Interviewer: A phenylalanine sits in a loop at one end of the site on our target, a DUF922 domain-containing protein from Flavobacteriaceae. The binder is a 74-residue minibinder.

Target sequence: MYFKLLFIGFCLLNIQTDVATITWSEDYNLTWSDFKGPIETASDAVAITASGISFGYAIKSENKEVSGFKTKILAHFYPEKSWYKAALADEHILAHEQFHFNITELYARKFRERVARLQPSTDVSFQLEALHKEINRELAAKQIQYDAETDFSRDFEQQAIWEKYIEQELAKLATYKSEE

Starting binder sequence: MAKRRLKSSDTDDLDDLLDAFEELADEVEVEEEEDEGGRTIRLTVSAEVVLKNGSIVDLKFTDVIQFYFRFLPV

Folding the sequences together gives this model.
Amino acid sequence: MYFKLLFIGFCLLNIQTDVATITWSEDYNLTWSDFKGPIETASDAVAITASGISFGYAIKSENKEVSGFKTKILAHFYPEKSWYKAALADEHILAHEQFHFNITELYARKFRERVARLQPSTDVSFQLEALHKEINRELAAKQIQYDAETDFSRDFEQQAIWEKYIEQELAKLATYKSEE
Amino acid sequence: MAKRRLKSSDTDDLDDLLDAFEELADEVEVEEEEDEGGRTIRLTVSAEVVLKNGSIVDLKFTDVIQFYFRFLPV
Repeated sequence: MYFKLLFIGFCLLNIQTDVATITWSEDYNLTWSDFKGPIETASDAVAITASGISFGYAIKSENKEVSGFKTKILAHFYPEKSWYKAALADEHILAHEQFHFNITELYARKFRERVARLQPSTDVSFQLEALHKEINRELAAKQIQYDAETDFSRDFEQQAIWEKYIEQELAKLATYKSEE
Repeated sequence: MAKRRLKSSDTDDLDDLLDAFEELADEVEVEEEEDEGGRTIRLTVSAEVVLKNGSIVDLKFTDVIQFYFRFLPV
């Protein structure tokens, strides 16, 4: 019996322990139990959300010419890299963290929209890489703006305005949600 | 440890190749960097698969992870 076989069998019985990521979906909202990372007790932060875009592509070449390409673009949340201080966290703060993840999905949809405009060519790899860099730059800027304008959730009125704004922007790009 | 090999005969669809490669890529290393916008982790893996008809498929996954802080009371 292989050592790996026993480990794999055990992991299948504990599906939650195998999740390195949570993919954004309309049907799942984060809970504090998803924030599993080691707490940085010296930090002034109450919580940290680790999220980002997972970007994959496959480019098929025949006789040194690109004959087709496909992409896979997902918004991920990283439970083992996200943490919270239970004594300080509440439902309002959880909603703020959920909207960090929602903004990540918004930019995943923008990325899918921009990729949909690309044509197969020998330059497609370069174009995909350039779009990826541009999207991540825009995402980072939007996330900074979100925290600055909501005062890290402390401005309740701005938090509500931002939540409606992001929901509206997501709805405008509903066509570009993940097929999964 | 036995290596998992992609079966080129069973995967003509690029989406299927991407899905199979994504599953394999979850087991590969990390490159960390920090910038002015905060801490960023970039995970990159790539491969090349030769199909039965001699076509070449270049595969790449890049995950960019960013960290967003939440502060109470100032």

How do they meet?

Designer: That residue is the target's Phe152. The binder's third strand runs toward it, pairing through backbone hydrogen bonds with the target from Ser61 to Val46, while the binder's first helix covers the target's Ala58 and Lys72. Every structure and binding outcome here is computed, and nothing is measured.

Interviewer: Each variant is compared with the parent sequence, the best binder so far. What do Gly37→Val and Phe71→Leu do together?

Designer: Computed binding stays about level. Both are loop positions, and the binder's residue 37 only grazes the target's Ile144 either way. Phe71 lies against the target's Asp44, Ala45 and Phe152, whereas leucine keeps only Phe152 as the binder shifts. Neither mutation is kept.

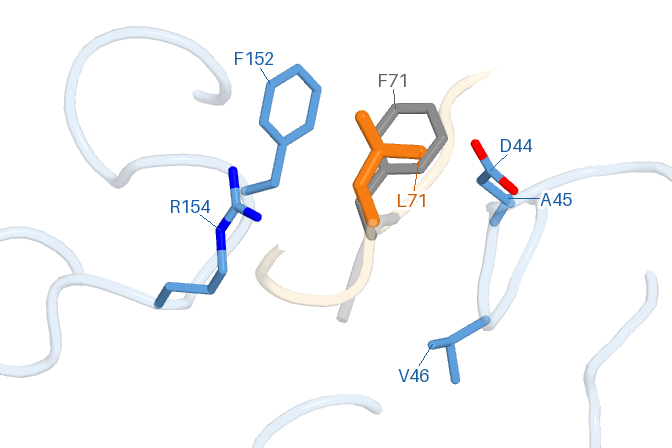
Phe71→Leu near the target's Asp44, Ala45 and Phe152, with the old side chain gray, the new one orange and target residues blue. Dashes in these pictures mark polar contacts in a single prediction; a bond that most other predictions lack is treated as absent in the text.

Interviewer: And Glu22→Val with Phe71→Met?

Designer: Predicted binding is much the same. Valine in the binder's helix gives up a salt bridge to the target's Lys72, and methionine keeps only the target's Ala45. The binder repositions, bringing its Leu18 against Lys72, which may compensate. The parent sequence stands.

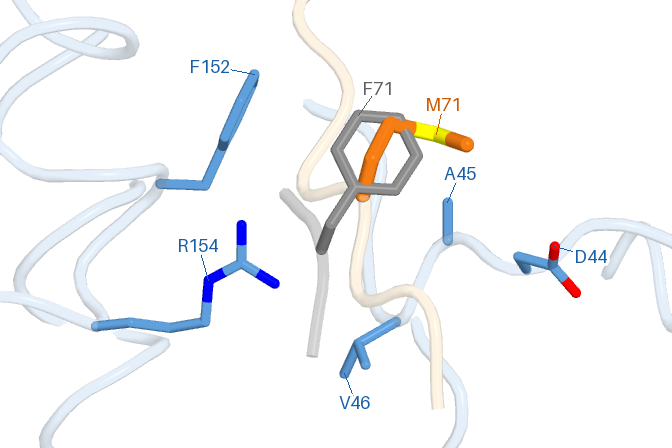
Phe71→Met beside the target's Asp44, Ala45 and Phe152.

Interviewer: What about Arg70→Ala, at the end of the third strand?

Designer: Computed binding goes up. Arginine reaches the target's His96, Glu97, Phe152 and Ser153, among others. Alanine loses most of that but preserves the backbone pairing with the target's Val46 and Ala47, and its own backbone bonds to the target's Glu97. Next door, the binder's Phe71 gains backbone hydrogen bonds to Phe152 and Ser153 and rests against the target's Arg154. The long arginine probably keeps that target loop from meeting the binder's main chain. This variant becomes the parent sequence.

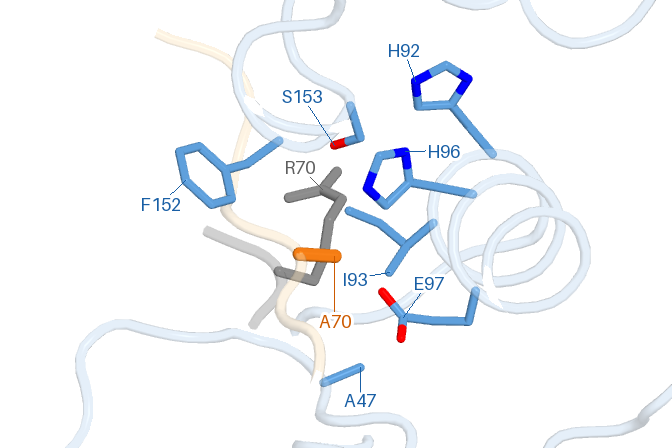
Arg70→Ala among the target's Ile93, His96, Glu97, Phe152 and Ser153.

Interviewer: How do Ile65→Val and Tyr68→Phe fare in that strand?

Designer: Predicted binding hardly moves, so neither is adopted. Valine still touches the target's Ala50 and Tyr78 but falls short of Lys81. Phenylalanine lies against the target's His100 and Gln143 just as tyrosine does.

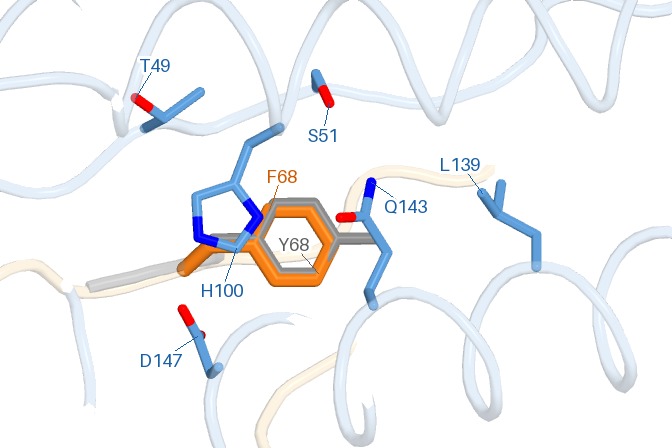
Tyr68→Phe near the target's Thr49, His100 and Gln143.

Interviewer: What if the same strand takes Phe61→Tyr?

Designer: It is expected to bind about as well, and is not kept. The ring still covers the target's Phe55 and Gly56 but loses Lys72. The added hydroxyl finds no evident partner.

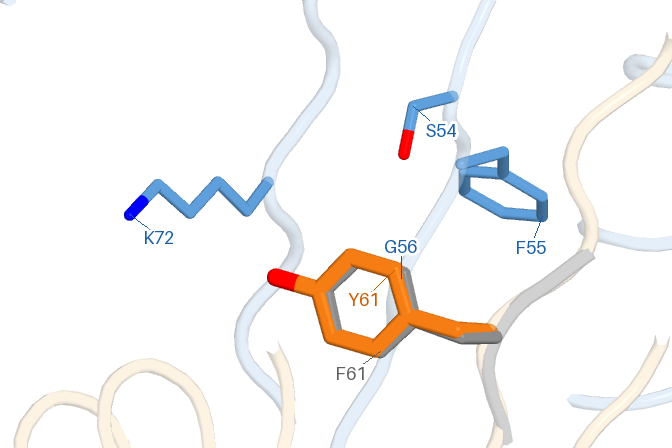
Phe61→Tyr with the target's Phe55, Gly56 and Lys72.

Interviewer: And Tyr68→Ile?

Designer: Predicted binding is weaker, so tyrosine stays. Isoleucine retains the backbone bond to the target's Thr49 and touches His100 and Gln143, so the contacts alone don't explain the drop. Since phenylalanine is tolerated, a flat ring may fit against these helix residues better than a short, branched side chain.

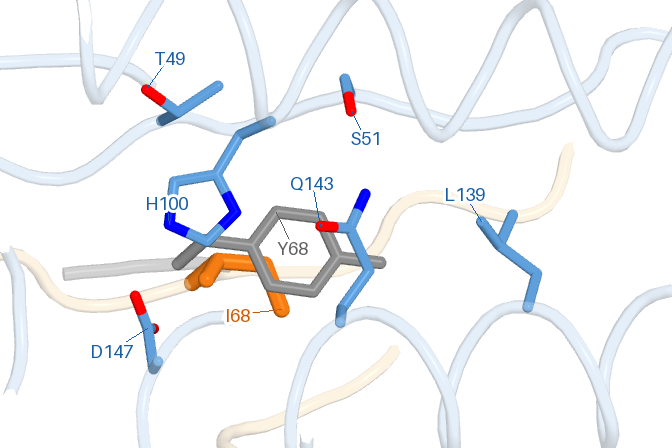
Tyr68→Ile near the target's Thr49, His100 and Gln143.

Interviewer: What does Asp58→Glu do, earlier in the strand?

Designer: Computed binding is essentially unchanged. The longer side chain reaches the target's Tyr57, but the backbone bond to the target's Ile59, which both residues make, probably matters more. Aspartate remains.

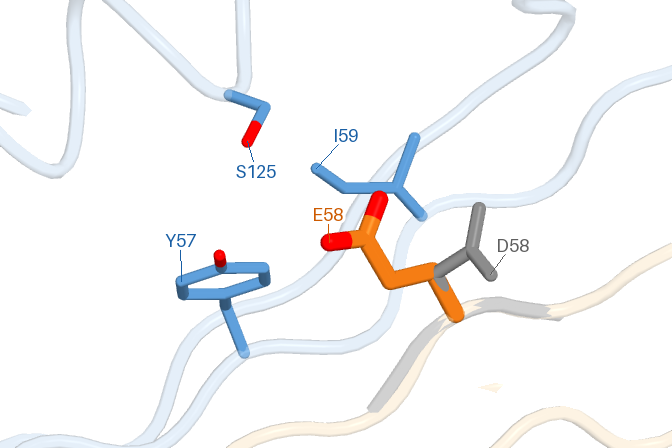
Asp58→Glu beside the target's Tyr57 and Ile59.

Interviewer: How about Phe71→Leu alone, now that Ala70 is present?

Designer: The variant is expected to be a comparable binder. Leucine keeps the contacts with the target's Asp44, Ala45, Phe152 and Arg154, plus the backbone bonds to that loop. A ring seems unnecessary here, though the parent sequence retains it.

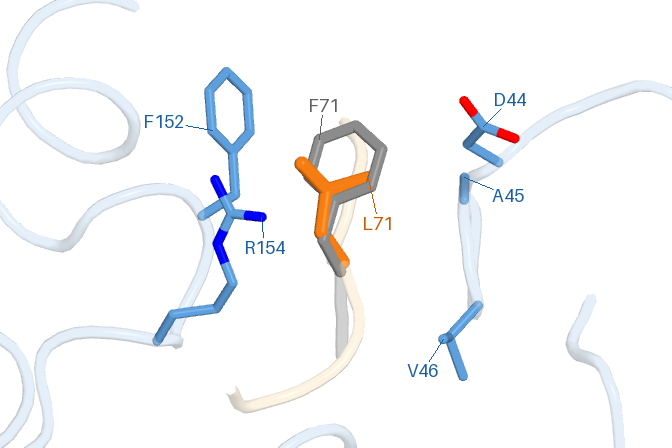
Phe71→Leu with the target's Asp44, Ala45, Phe152 and Arg154.

Interviewer: What happens with Glu36→Asp and Leu59→Lys?

Designer: Computed binding goes down, and both are dropped. The binder's loop residue 36 loses a faint touch on the target's Ile144. In the strand, Leu59 sits on the target's Ala58, which lysine merely brushes. The binder shifts, and its Phe61 leaves the target's Phe55 and Lys72. A charge in a nonpolar patch is a plausible cause, but the two mutations can't be separated.

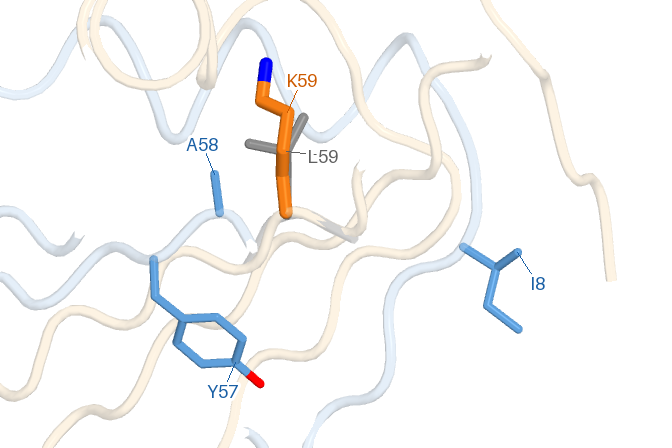
Leu59→Lys near the target's Tyr57 and Ala58.

Interviewer: And Ala25→Val in the first helix, with Leu43→Lys in the second strand?

Designer: This variant is expected to be a stronger binder. Neither position steadily touches the target, before or after, so contacts offer no explanation. The pair might help the binder's own fold, and neither can take the credit alone. Both enter the parent sequence.

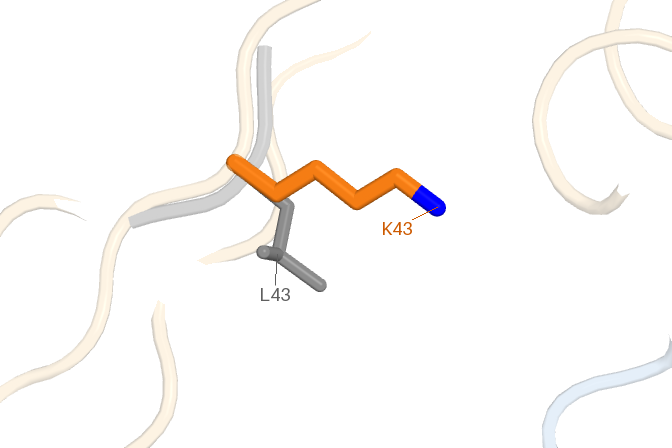
Leu43→Lys, with no target residue close enough to be drawn.

Interviewer: How does Phe61→Tyr behave on this background?

Designer: Again, predicted binding holds steady. Tyrosine covers the target's Phe55 and Gly56 and lets go of Lys72, as before. Phenylalanine stays.

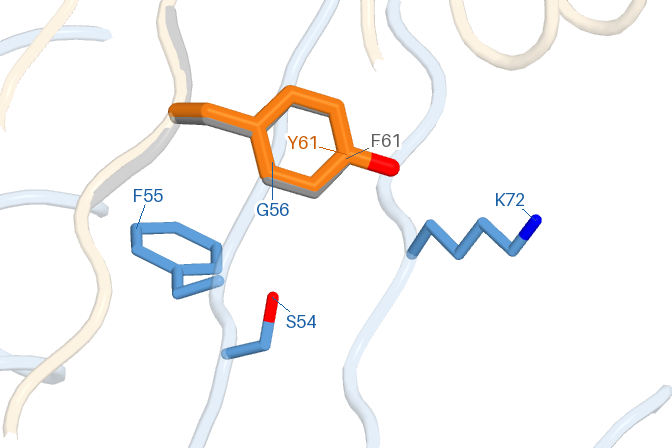
Phe61→Tyr beside the target's Phe55, Gly56 and Lys72.

Interviewer: What about Leu14→Thr, in the first helix?

Designer: That is expected to be a weaker binder, and is set aside. Leucine nestles among the target's Ala58, Lys60, Phe69 and Lys70. The smaller, more polar threonine loses them all and only skims the target's Lys4. The binder moves, and its Asp15 and Leu18 lose contacts too, suggesting that Leu14 anchors the helix.

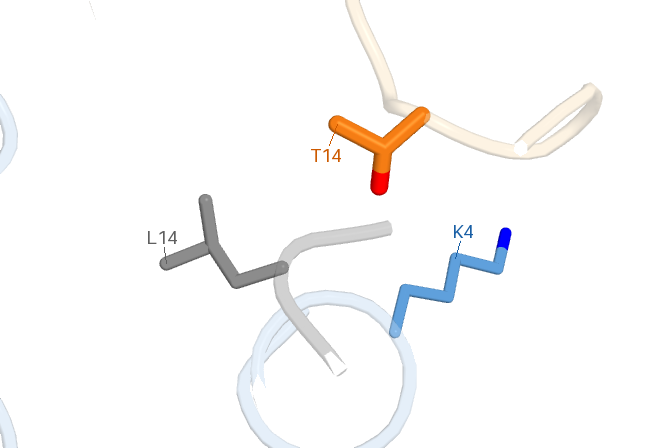
Leu14→Thr near the target's Lys4, with the old binder laid onto the new pose.

Interviewer: And Thr62→Val, in the third strand?

Designer: There is no real change in computed binding. Valine has nearly the same shape, keeping the backbone bond to the target's Phe55 and the contact with His132. The hydroxyl appears dispensable, but threonine remains.

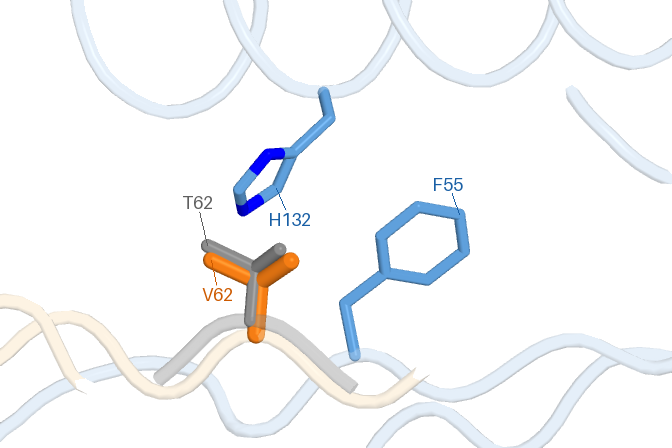
Thr62→Val with the target's Phe55 and His132.

Interviewer: What does Tyr68→Phe do by itself?

Designer: Predicted binding is about equal, so the parent sequence is unchanged. The ring meets the target's His100 and Gln143, and the backbone still pairs with Thr49. That supports the ring, rather than the hydroxyl, as the useful part.

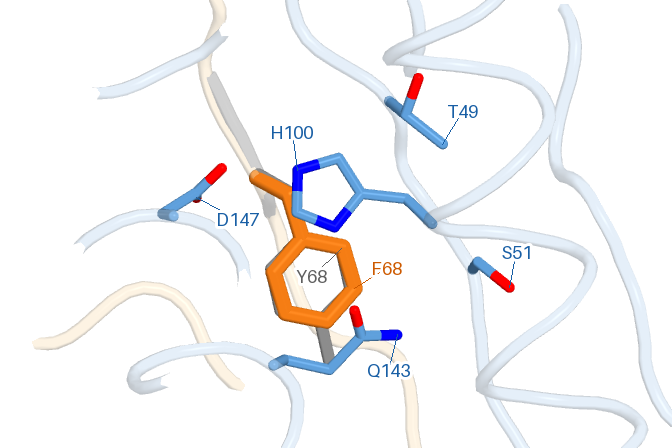
Tyr68→Phe among the target's Thr49, His100 and Gln143.

Interviewer: How do Ala20→Glu and Leu24→Pro fare in the first helix?

Designer: Predicted binding is weaker, and neither is carried forward. Both original residues lack steady target contacts, as does the glutamate. Proline touches the target's Lys4, but the binder shifts and its Leu14 comes off the target's Ala58, Lys60 and Phe69. Proline can't donate a backbone hydrogen bond and may distort the helix, though the glutamate could contribute.

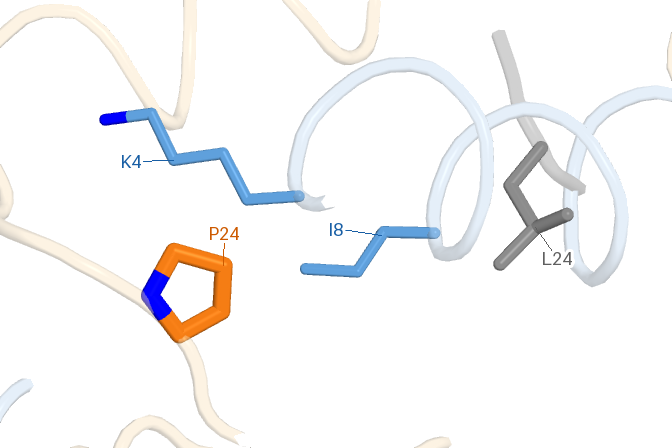
Leu24→Pro near the target's Lys4 and Ile8, with the old binder laid onto the new pose.

Interviewer: And Leu18→Ile, in the same helix?

Designer: Computed binding stays close to the parent's. Isoleucine trades the target's Gly56 for Lys70 while keeping Tyr57, Ala58, Thr71 and Lys72. Either nonpolar shape seems to cover this surface, and leucine stays.

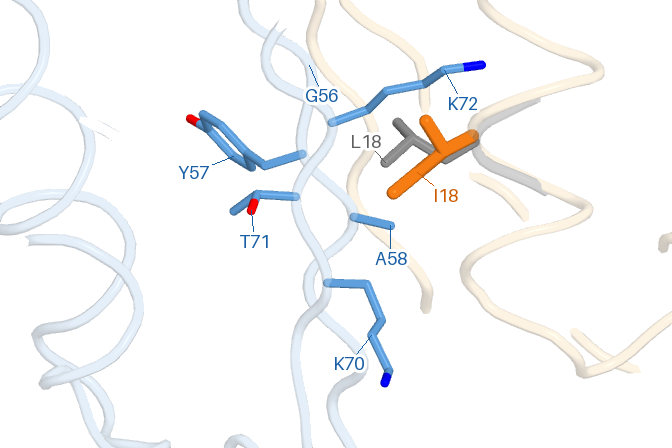
Leu18→Ile over the target's Gly56, Ala58, Lys70 and Lys72.

Interviewer: What about Ala70→Gly?

Designer: It is expected to bind similarly, so alanine is retained. Glycine makes the same backbone bonds to the target's Val46, Ala47 and Glu97, which fits a position that works through its main chain.

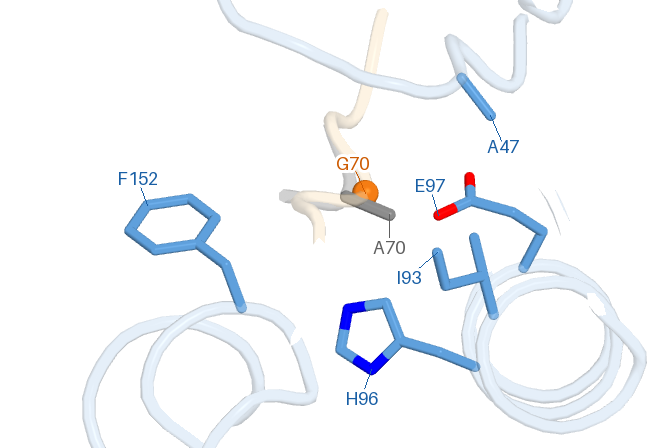
Ala70→Gly near the target's Ala47, Glu97 and Phe152.

Interviewer: Which design comes out best overall?

Designer: The one carrying Arg70→Ala, Ala25→Val and Leu43→Lys. Its predicted binding is far stronger than that of the starting design, and its interface is modelled with confidence.

Final binder sequence: MAKRRLKSSDTDDLDDLLDAFEELVDEVEVEEEEDEGGRTIRKTVSAEVVLKNGSIVDLKFTDVIQFYFAFLPV

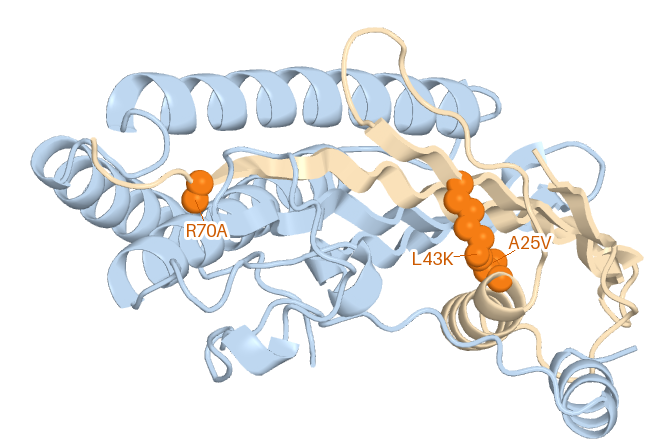
The final complex, with the target pale blue, the binder pale orange and side chains that differ from the start as orange spheres.

Interviewer: So what does this target want from a binder?

Designer: The predictions favor a long strand, binder residues 56 to 70, paired backbone to backbone with the target's strand. Position 70 does best small, alanine or glycine, apparently letting residue 71, phenylalanine or leucine, bond to the target's Phe152 loop. They favor an aromatic ring at 68 against the target's His100 and Gln143, and accept either phenylalanine or tyrosine at 61.

Around the target's Ala58, they favor nonpolar binder residues: leucine at 14, leucine or isoleucine at 18, and probably leucine at 59. Away from the interface, Val25 and Lys43 are favored as a pair. They disfavor arginine at 70, isoleucine at 68 and threonine at 14. Lysine at 59 and proline in the first helix also look worth avoiding, though each appears only alongside another mutation.